Designing a nanobody against Vibrio flavodoxin

The target is flavodoxin from Vibrio, with this sequence: MHIESPLVASKNQWLHDQVECEFPTKESLEGLALYQRSLSERTLQPLSCSLEKSDDELEHFLVDFHRLTILFSILQSKRWASEAERALIVEFLTQIILAPEHALYVSFSAGEPVGAAMLTYGDDQLLVSDVIYRDKTKLEEIEKYVAELVATVQKESPAPTSILLEA

The starting nanobody, numbered sequentially along its chain, is: QVQLVESGGGMVQPGGSLRLSCAASGFTYRILLLSWVRRAPGKGPEWVSYIDGDTGDIDYADSVKGRFTISRDNAKNTLYLQMNSLKPEDTALYYCARLTEDPDDKFKLIWGQGTQVTVSS

In silico complex, binder last:
């Protein structure tokens, strides 16, 4: 069954717009192209885990200034294998101008950065995308991290009607 | 090994002021961020203010802009947070925090023990 959401298009357009400015670097455009190629390998599904805090002692920080955007970008670059690809992704993602509709998070365990994700807010939906957690690639492990993150950062907000994970 | 020790917390009435200090000792390689982080009751950590370790640029969370001032004294290896016009919402445990990068590209967030700030009538 194929699931679609306008939030995926919103997130992808927002990221595209970060480098389609007056004076993009060649490297940021190449990084965008690498990112865009990865999208065909991603799947969208409802989050199937309950929103319970895990026993992991994770600290989740909203990325609200440029220095944390660099850390977020380095974590995200681990999705790519080569150092050259990783450098292009970092160049691309550090162009992000922060916006509340696309919240970036970095997660630490005992002071070590171990995870990152993007939360895109719609009217009644929340999209969680661009998830990196340690070296985990199995959907179940990614879903557990995402459930913990969302449970922690959404405590005081009205709960969304649905939560979607793009993995 | 790096040690960060905060001081200057306490109880104060709304509208009051406090000045937090963070004394640092020990060795670090590269400091990306010198910052204050707070943890309000029942909430996760929130960046309050920072100094960029490379550029010296300073910024603040929107909730404290105009009321808080971060500064440093490099000779004393001390970071400060001047907090004015305090509100009950500022009640939290305040941590001095450094984001560092060693030569092996390993990032580390280093915290002090925290100093409590309580703003109540």
């Amino acid at each position: 069954m194929h699931i679609e959401s306008p939030l995926v298009a919103s997130k992808n357009q927002w990221l595209h717009d970060q480098v389609e400015c007056e004076f993009p670097t060649k490297e940021s455009l190449e990084g965008l192209a690498l990112y865009q190629r990865s999208l065909s390998e991603r799947t969208l599904q409802p989050l199937s885990c309950s929103l319970e805090k895990s026993d992991d002692e994770l600290e989740h920080f909203l990325v609200d200034f440029h220095r944390l955007t660099i850390l977020f970008s380095i974590l995200q670059s681990k999705r790519w294998a080569s150092e050259a690809e990783r450098a292009l992704i970092v160049e691309f993602l550090t162009q992000i101008i922060l916006a509340p509709e696309h919240a970036l998070y970095v997660s630490f365990s005992a002071g070590e950065p171990v995870g990152a994700a993007m939360l895109t807010y719609g009217d009644d939906q929340l999209l969680v995308s661009d998830v990196i957690y340690r070296d985990k690639t199995k959907l179940e492990e990614i879903e557990k991290y995402v459930a913990e993150l969302v449970a922690t950062v959404q405590k005081e907000s009205p709960a969304p009607t649905s939560i979607l994970l793009e993995a | 090994q790096v040690q960060l020790v905060e001081s200057g917390g306490g109880m104060v009435q709304p509208g009051g002021s406090l000045r937090l200090s963070c004394a640092a000792s020990g060795f670090t390689y590269r400091i990306l961020l010198l910052s204050w982080v707070r943890r309000a009751p029942g909430k996760g950590p929130e960046w309050v203010s920072y100094i960029d370790g490379d550029t010296g640029d300073i910024d603040y969370a929107d909730s404290v802009k105009g009321r808080f001032t971060i500064s440093r004294d490099n000779a004393k290896n001390t970071l400060y947070l001047q907090m004015n016009s305090l509100k009950p919402e500022d009640t939290a445990l305040y941590y001095c925090a450094r984001l560092t990068e060693d030569p092996d590209d390993k990032f580390k967030l280093i915290w002090g023990q925290g100093t409590q700030v309580t703003v109540s009538s």

Every structure and binding outcome here comes from computational prediction rather than measurement.

The first variant, D52S in the binder's CDR2, loosens the predicted hold on the target. The aspartate forms a salt bridge with R67, on a target helix, while serine only grazes that arginine. A small neutral side chain cannot offset a positive charge in the same way, which probably explains the loss. The starting nanobody remains the working design.

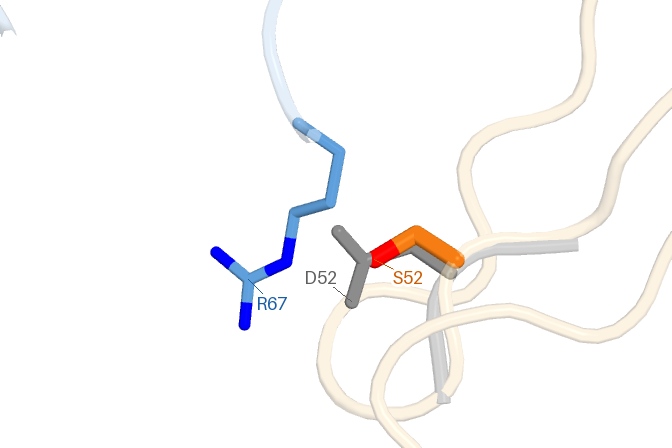
D52S beside target R67, with the old side chain in gray, the new one in orange and the target in blue. Each close-up shows one of several predicted models, with close polar atoms joined by dashes; the text follows the consensus of the predictions, so the two can differ.

K108Y/L109H, in CDR3, makes predicted binding far weaker. Binder K108 only brushes target G111 and E112, but L109 nestles against target F61, F108 and G111 and shares a backbone hydrogen bond with that glycine. The variant has no reliable placement, so its contacts are unknown. A polar histidine may suit this oily patch poorly, though the replacements cannot be judged separately.

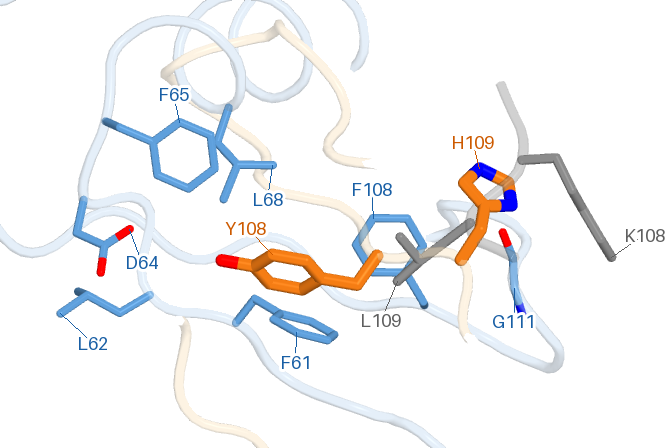
K108Y/L109H laid onto the earlier pose, with target residues including F61, F108 and G111.

Under L33F/D52Y, predicted affinity goes down. In CDR1, L33 rests against target F65 and R67, whereas the phenylalanine meets target L68 instead. The tyrosine finds no lasting partner, and binder positions 52 and 54 both lose their salt bridges to R67. Framework W111 gains a contact with target E59, apparently too little to compensate.

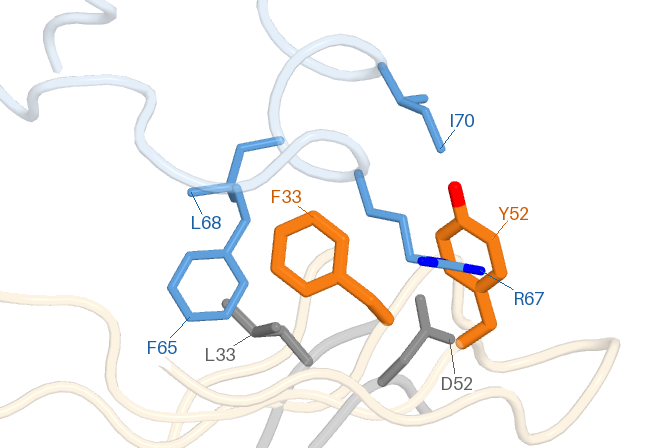
L33F/D52Y with target F65, R67, L68 and I70.

K108S leaves the modelled hold about as it was. Lysine skims target G111 and E112, and serine similarly skims G111 and P113, so there seems to be little to lose by shortening it. Elsewhere, binder Y50 picks up target R67, while binder L32 leaves R67 and L33 leaves target F65. The replacement is not kept.

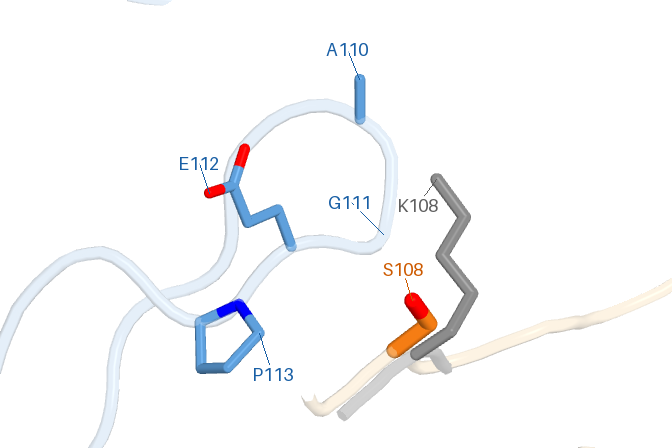
K108S beside target A110, G111, E112 and P113.

L33I makes predicted binding little different. Isoleucine keeps leucine's contacts with target F65 and R67 and adds L68. A hydrophobic side chain of the same size appears to do the same job, and the working design retains leucine.

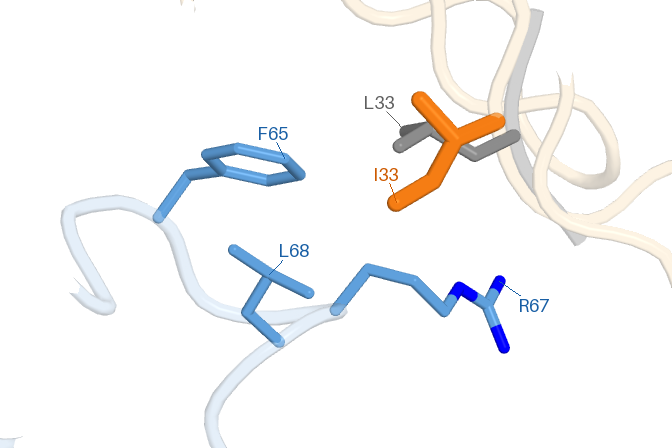
L33I with target F65, R67 and L68.

Under Y50F/L109Y, computed affinity holds roughly steady, although the binder shifts on the target. In CDR2, F50 keeps the contact with target F65 and adds L68. Y109 stays against target F108 but trades F61 and G111 for L71 and P113, giving up the backbone hydrogen bond. Binder W111 now touches target F108 and hydrogen-bonds to the backbone of G111. Binder D59 reaches target F65 as L33 leaves it, and binder R30 and L32 withdraw from target R67. Gains and losses seem to cancel, and neither replacement is kept.

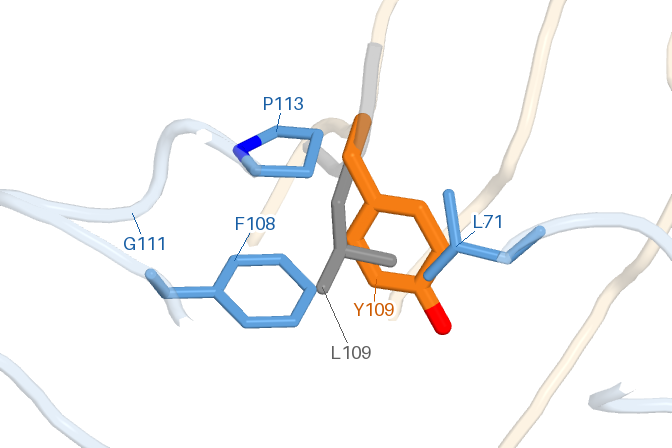
L109Y with target L71, F108, G111 and P113, the old binder laid onto the new pose.

Y50W/D54F leaves the predicted grip looser. Tryptophan lies against target F65 as tyrosine does, but F54 exchanges a salt bridge with target R67 for a glancing touch. Binder L32 also loses R67, and the like charge of binder R30 is no longer close to it. The missing acid is the likelier cause, echoing D52S, though the pair does not isolate it.

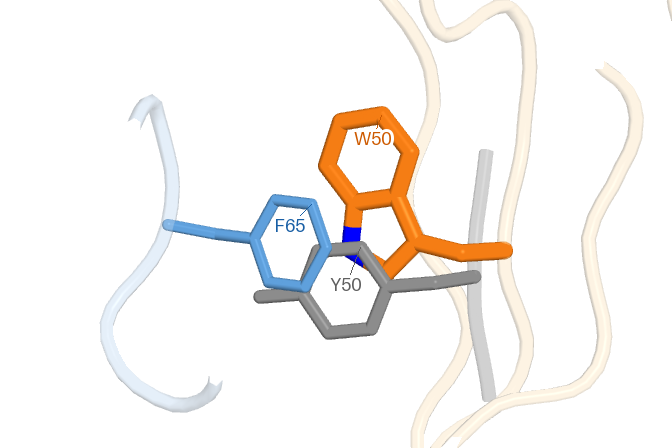
Y50W next to target F65.

L99F, in CDR3, makes modelled binding much weaker. Leucine sits against target L71, and phenylalanine touches both L68 and L71, so the contacts alone do not explain the drop. One possibility is that a rigid, larger ring fits badly against this helix.

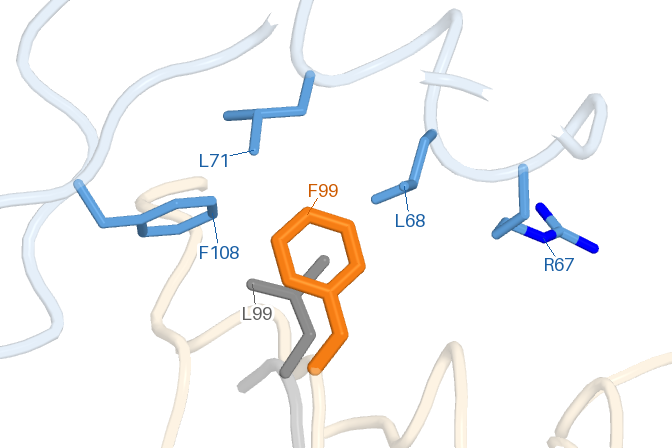
L99F with target R67, L68, L71 and F108.

Under G53L/K108W, predicted affinity goes up. Position 53 has no stable target contact before or after, while W108 settles against target G111 and E112, which lysine hardly reaches. A broad ring can lie close to the backbone at a glycine, making this a plausible source of the gain, though L53 could contribute indirectly. Binder W111 also gains target E59, and binder R30 is no longer near the like charge of target R67. This variant becomes the working design.

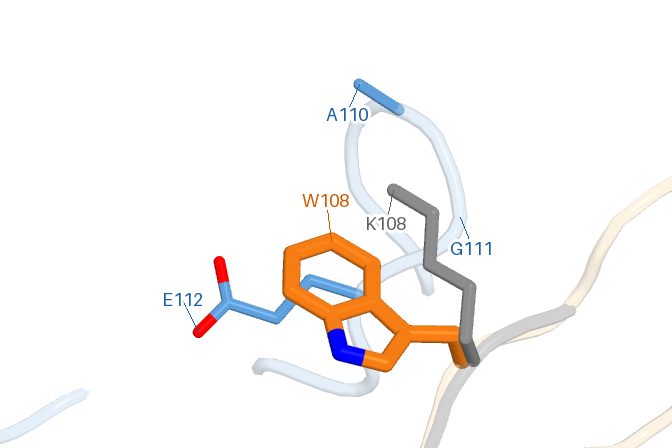
K108W beside target A110, G111 and E112.

Y50L/L109Y leaves the expected hold far looser. In the working design, Y50 meets target F65, and L109 meets target F61, F108 and G111. The variant yields no trustworthy arrangement to compare. Since Y109 is tolerated alongside F50 in the starting background, its effect may depend on the surrounding binder residues.

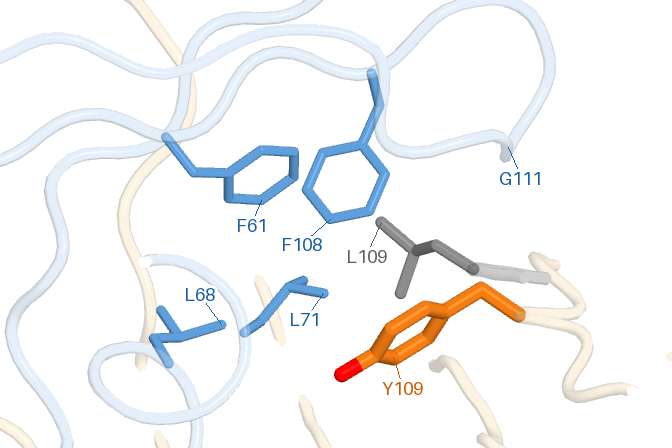
L109Y laid onto the earlier pose, with target F61, L68, L71, F108 and G111.

Y50R/L109W makes predicted binding much weaker, again without a dependable pose. It puts a charge where tyrosine meets target F65 and a very large ring where leucine meets target F61 and F108. Repulsion from nearby target R67 and crowding at the phenylalanines are both possible explanations.

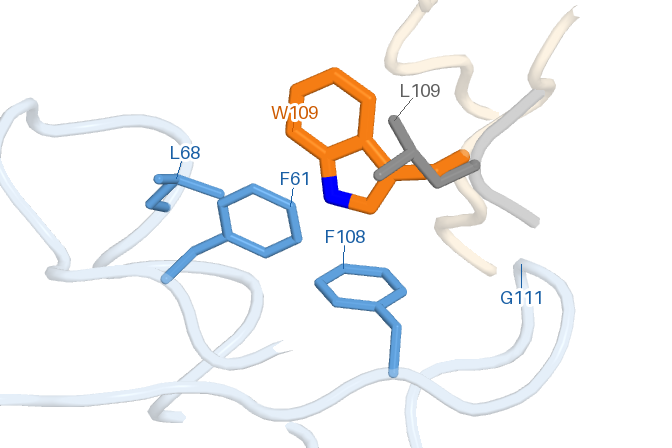
L109W with target F61, L68, F108 and G111.

Under Y50W/P103E, computed affinity rises, and both replacements join the working design. Position 50 still lies against target F65, and position 103, in CDR3, makes no persistent contact as either residue. The contacts therefore leave the gain unexplained: the larger ring might cover F65 better, or removing proline might let the loop settle differently. The result does add to the suspicion that D54F is the costly half of Y50W/D54F.

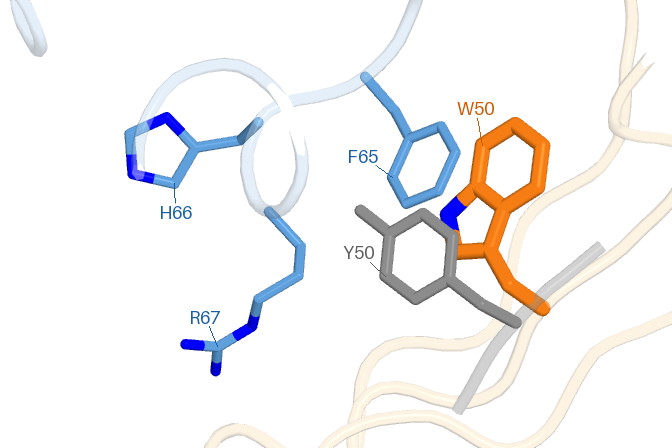
Y50W with target F65, H66 and R67.

F107I/L109Y greatly loosens the modelled hold. In CDR3, F107 spans target L71, I74 and P113, while L109 lies against target F61 and F108 and hydrogen-bonds to G111. The variant cannot be placed with confidence. Shrinking one hydrophobic side chain while enlarging the other may spoil the loop's fit, but neither can be blamed alone.

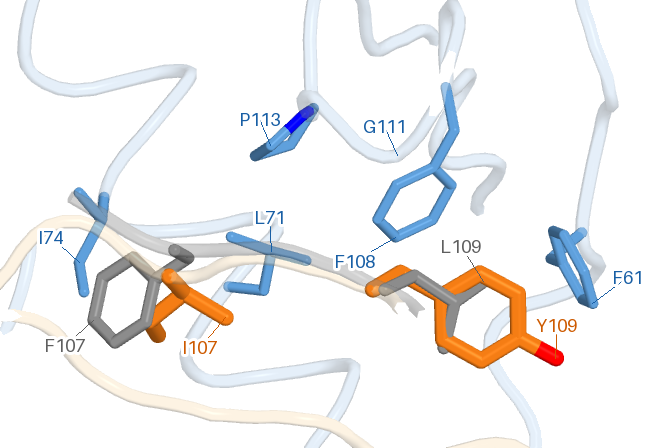
F107I/L109Y with target F61, L71, I74, F108, G111 and P113.

W50V makes no real difference to predicted binding. Valine still reaches target F65, and the neighbors adjust. Binder D59 gains F65 as L33 loses it, binder D52 presses against target R67, L99 moves from R67 to target L71, and binder K106 slips off target E112. A large ring thus seems unnecessary at position 50, although the working design keeps its tryptophan.

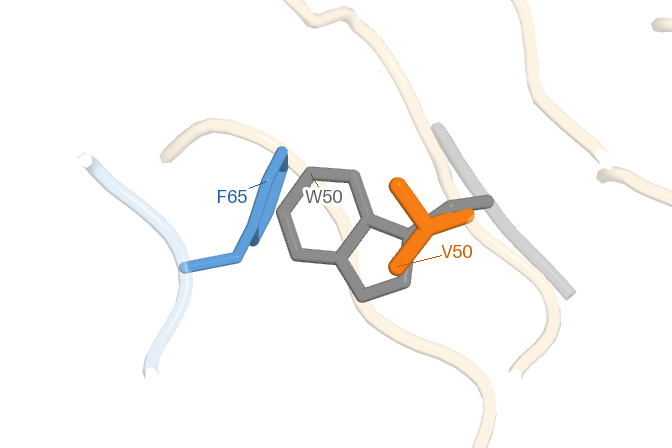
W50V next to target F65.

Under L33W/W50Y, predicted affinity falls sharply. W33 keeps target R67 but trades F65 for L68, while Y50 touches both F65 and R67. Binder D57 forms a salt bridge with R67 as D54 loses its own. Binder L99 and K106 lose their contacts with target R67 and E112, though L109 gains one with target G111. As with L33F/D52Y, a ring at position 33 accompanies loss of the D54 bridge, suggesting that bulk here disturbs the arrangement around the arginine. The return to Y50 may also contribute.

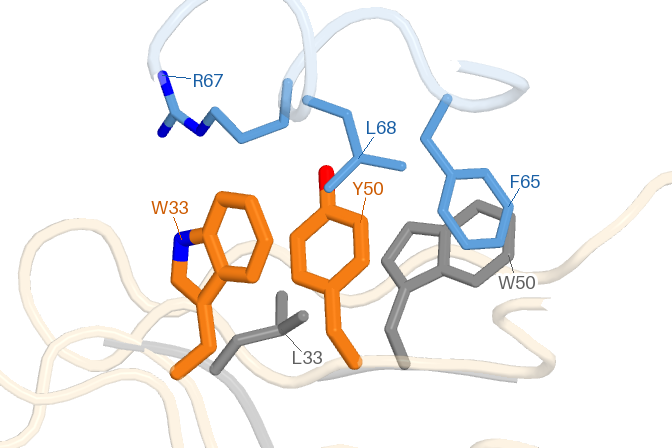
L33W/W50Y with target F65, R67 and L68.

F107W leaves the predicted hold tighter and is carried forward. Phenylalanine touches target L71, I74 and P113. Tryptophan gives up P113 but extends across R67, I70, L71 and I74. These residues line one face of a helix, and the wider ring probably covers their nonpolar surfaces more fully.

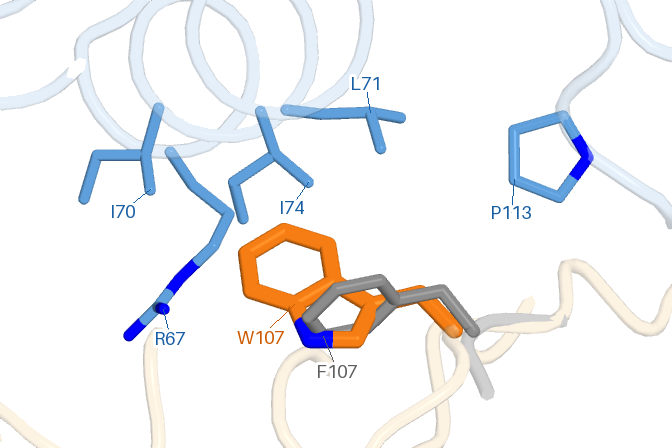
F107W with target R67, I70, L71, I74 and P113.

The best design overall carries Y50W/G53L/P103E/F107W/K108W. It has a confidently modelled interface and is predicted to bind far better than the starting nanobody.

Its sequence is: QVQLVESGGGMVQPGGSLRLSCAASGFTYRILLLSWVRRAPGKGPEWVSWIDLDTGDIDYADSVKGRFTISRDNAKNTLYLQMNSLKPEDTALYYCARLTEDEDDKWWLIWGQGTQVTVSS

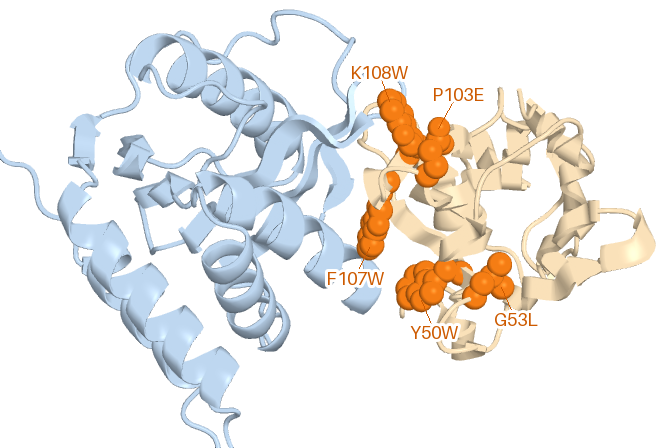
The whole final complex, with the target in pale blue, the binder in pale orange and the side chains that differ from the start as orange spheres.

Against this flavodoxin, the predictions favor a fitted hydrophobic surface with acids beside target R67. Binder D52 and D54 supply those acids. In CDR3, tryptophan is favored at 107, along the target helix, and probably at 108, over target G111 and E112. Medium aliphatic side chains suit binder positions 33, 99 and 109, with L109 resting on target F61 and F108 and making a backbone hydrogen bond to G111. Binder position 50 is more permissive, meeting target F65 about equally well with tryptophan or valine. The framework takes part too, though no variant tests it: binder V37, P45, W47 and W111 gather around target F61, and binder R39 pairs with target E59.

The predictions argue against removing either acid and against aromatic bulk at binder position 99 and probably 33. Replacing L109 also looks risky, although it is only ever changed with a partner: at best, the binder shifts and predicted binding stays about level. Larger rings look most useful at 107 and 108, where they can spread over more of the target's surface.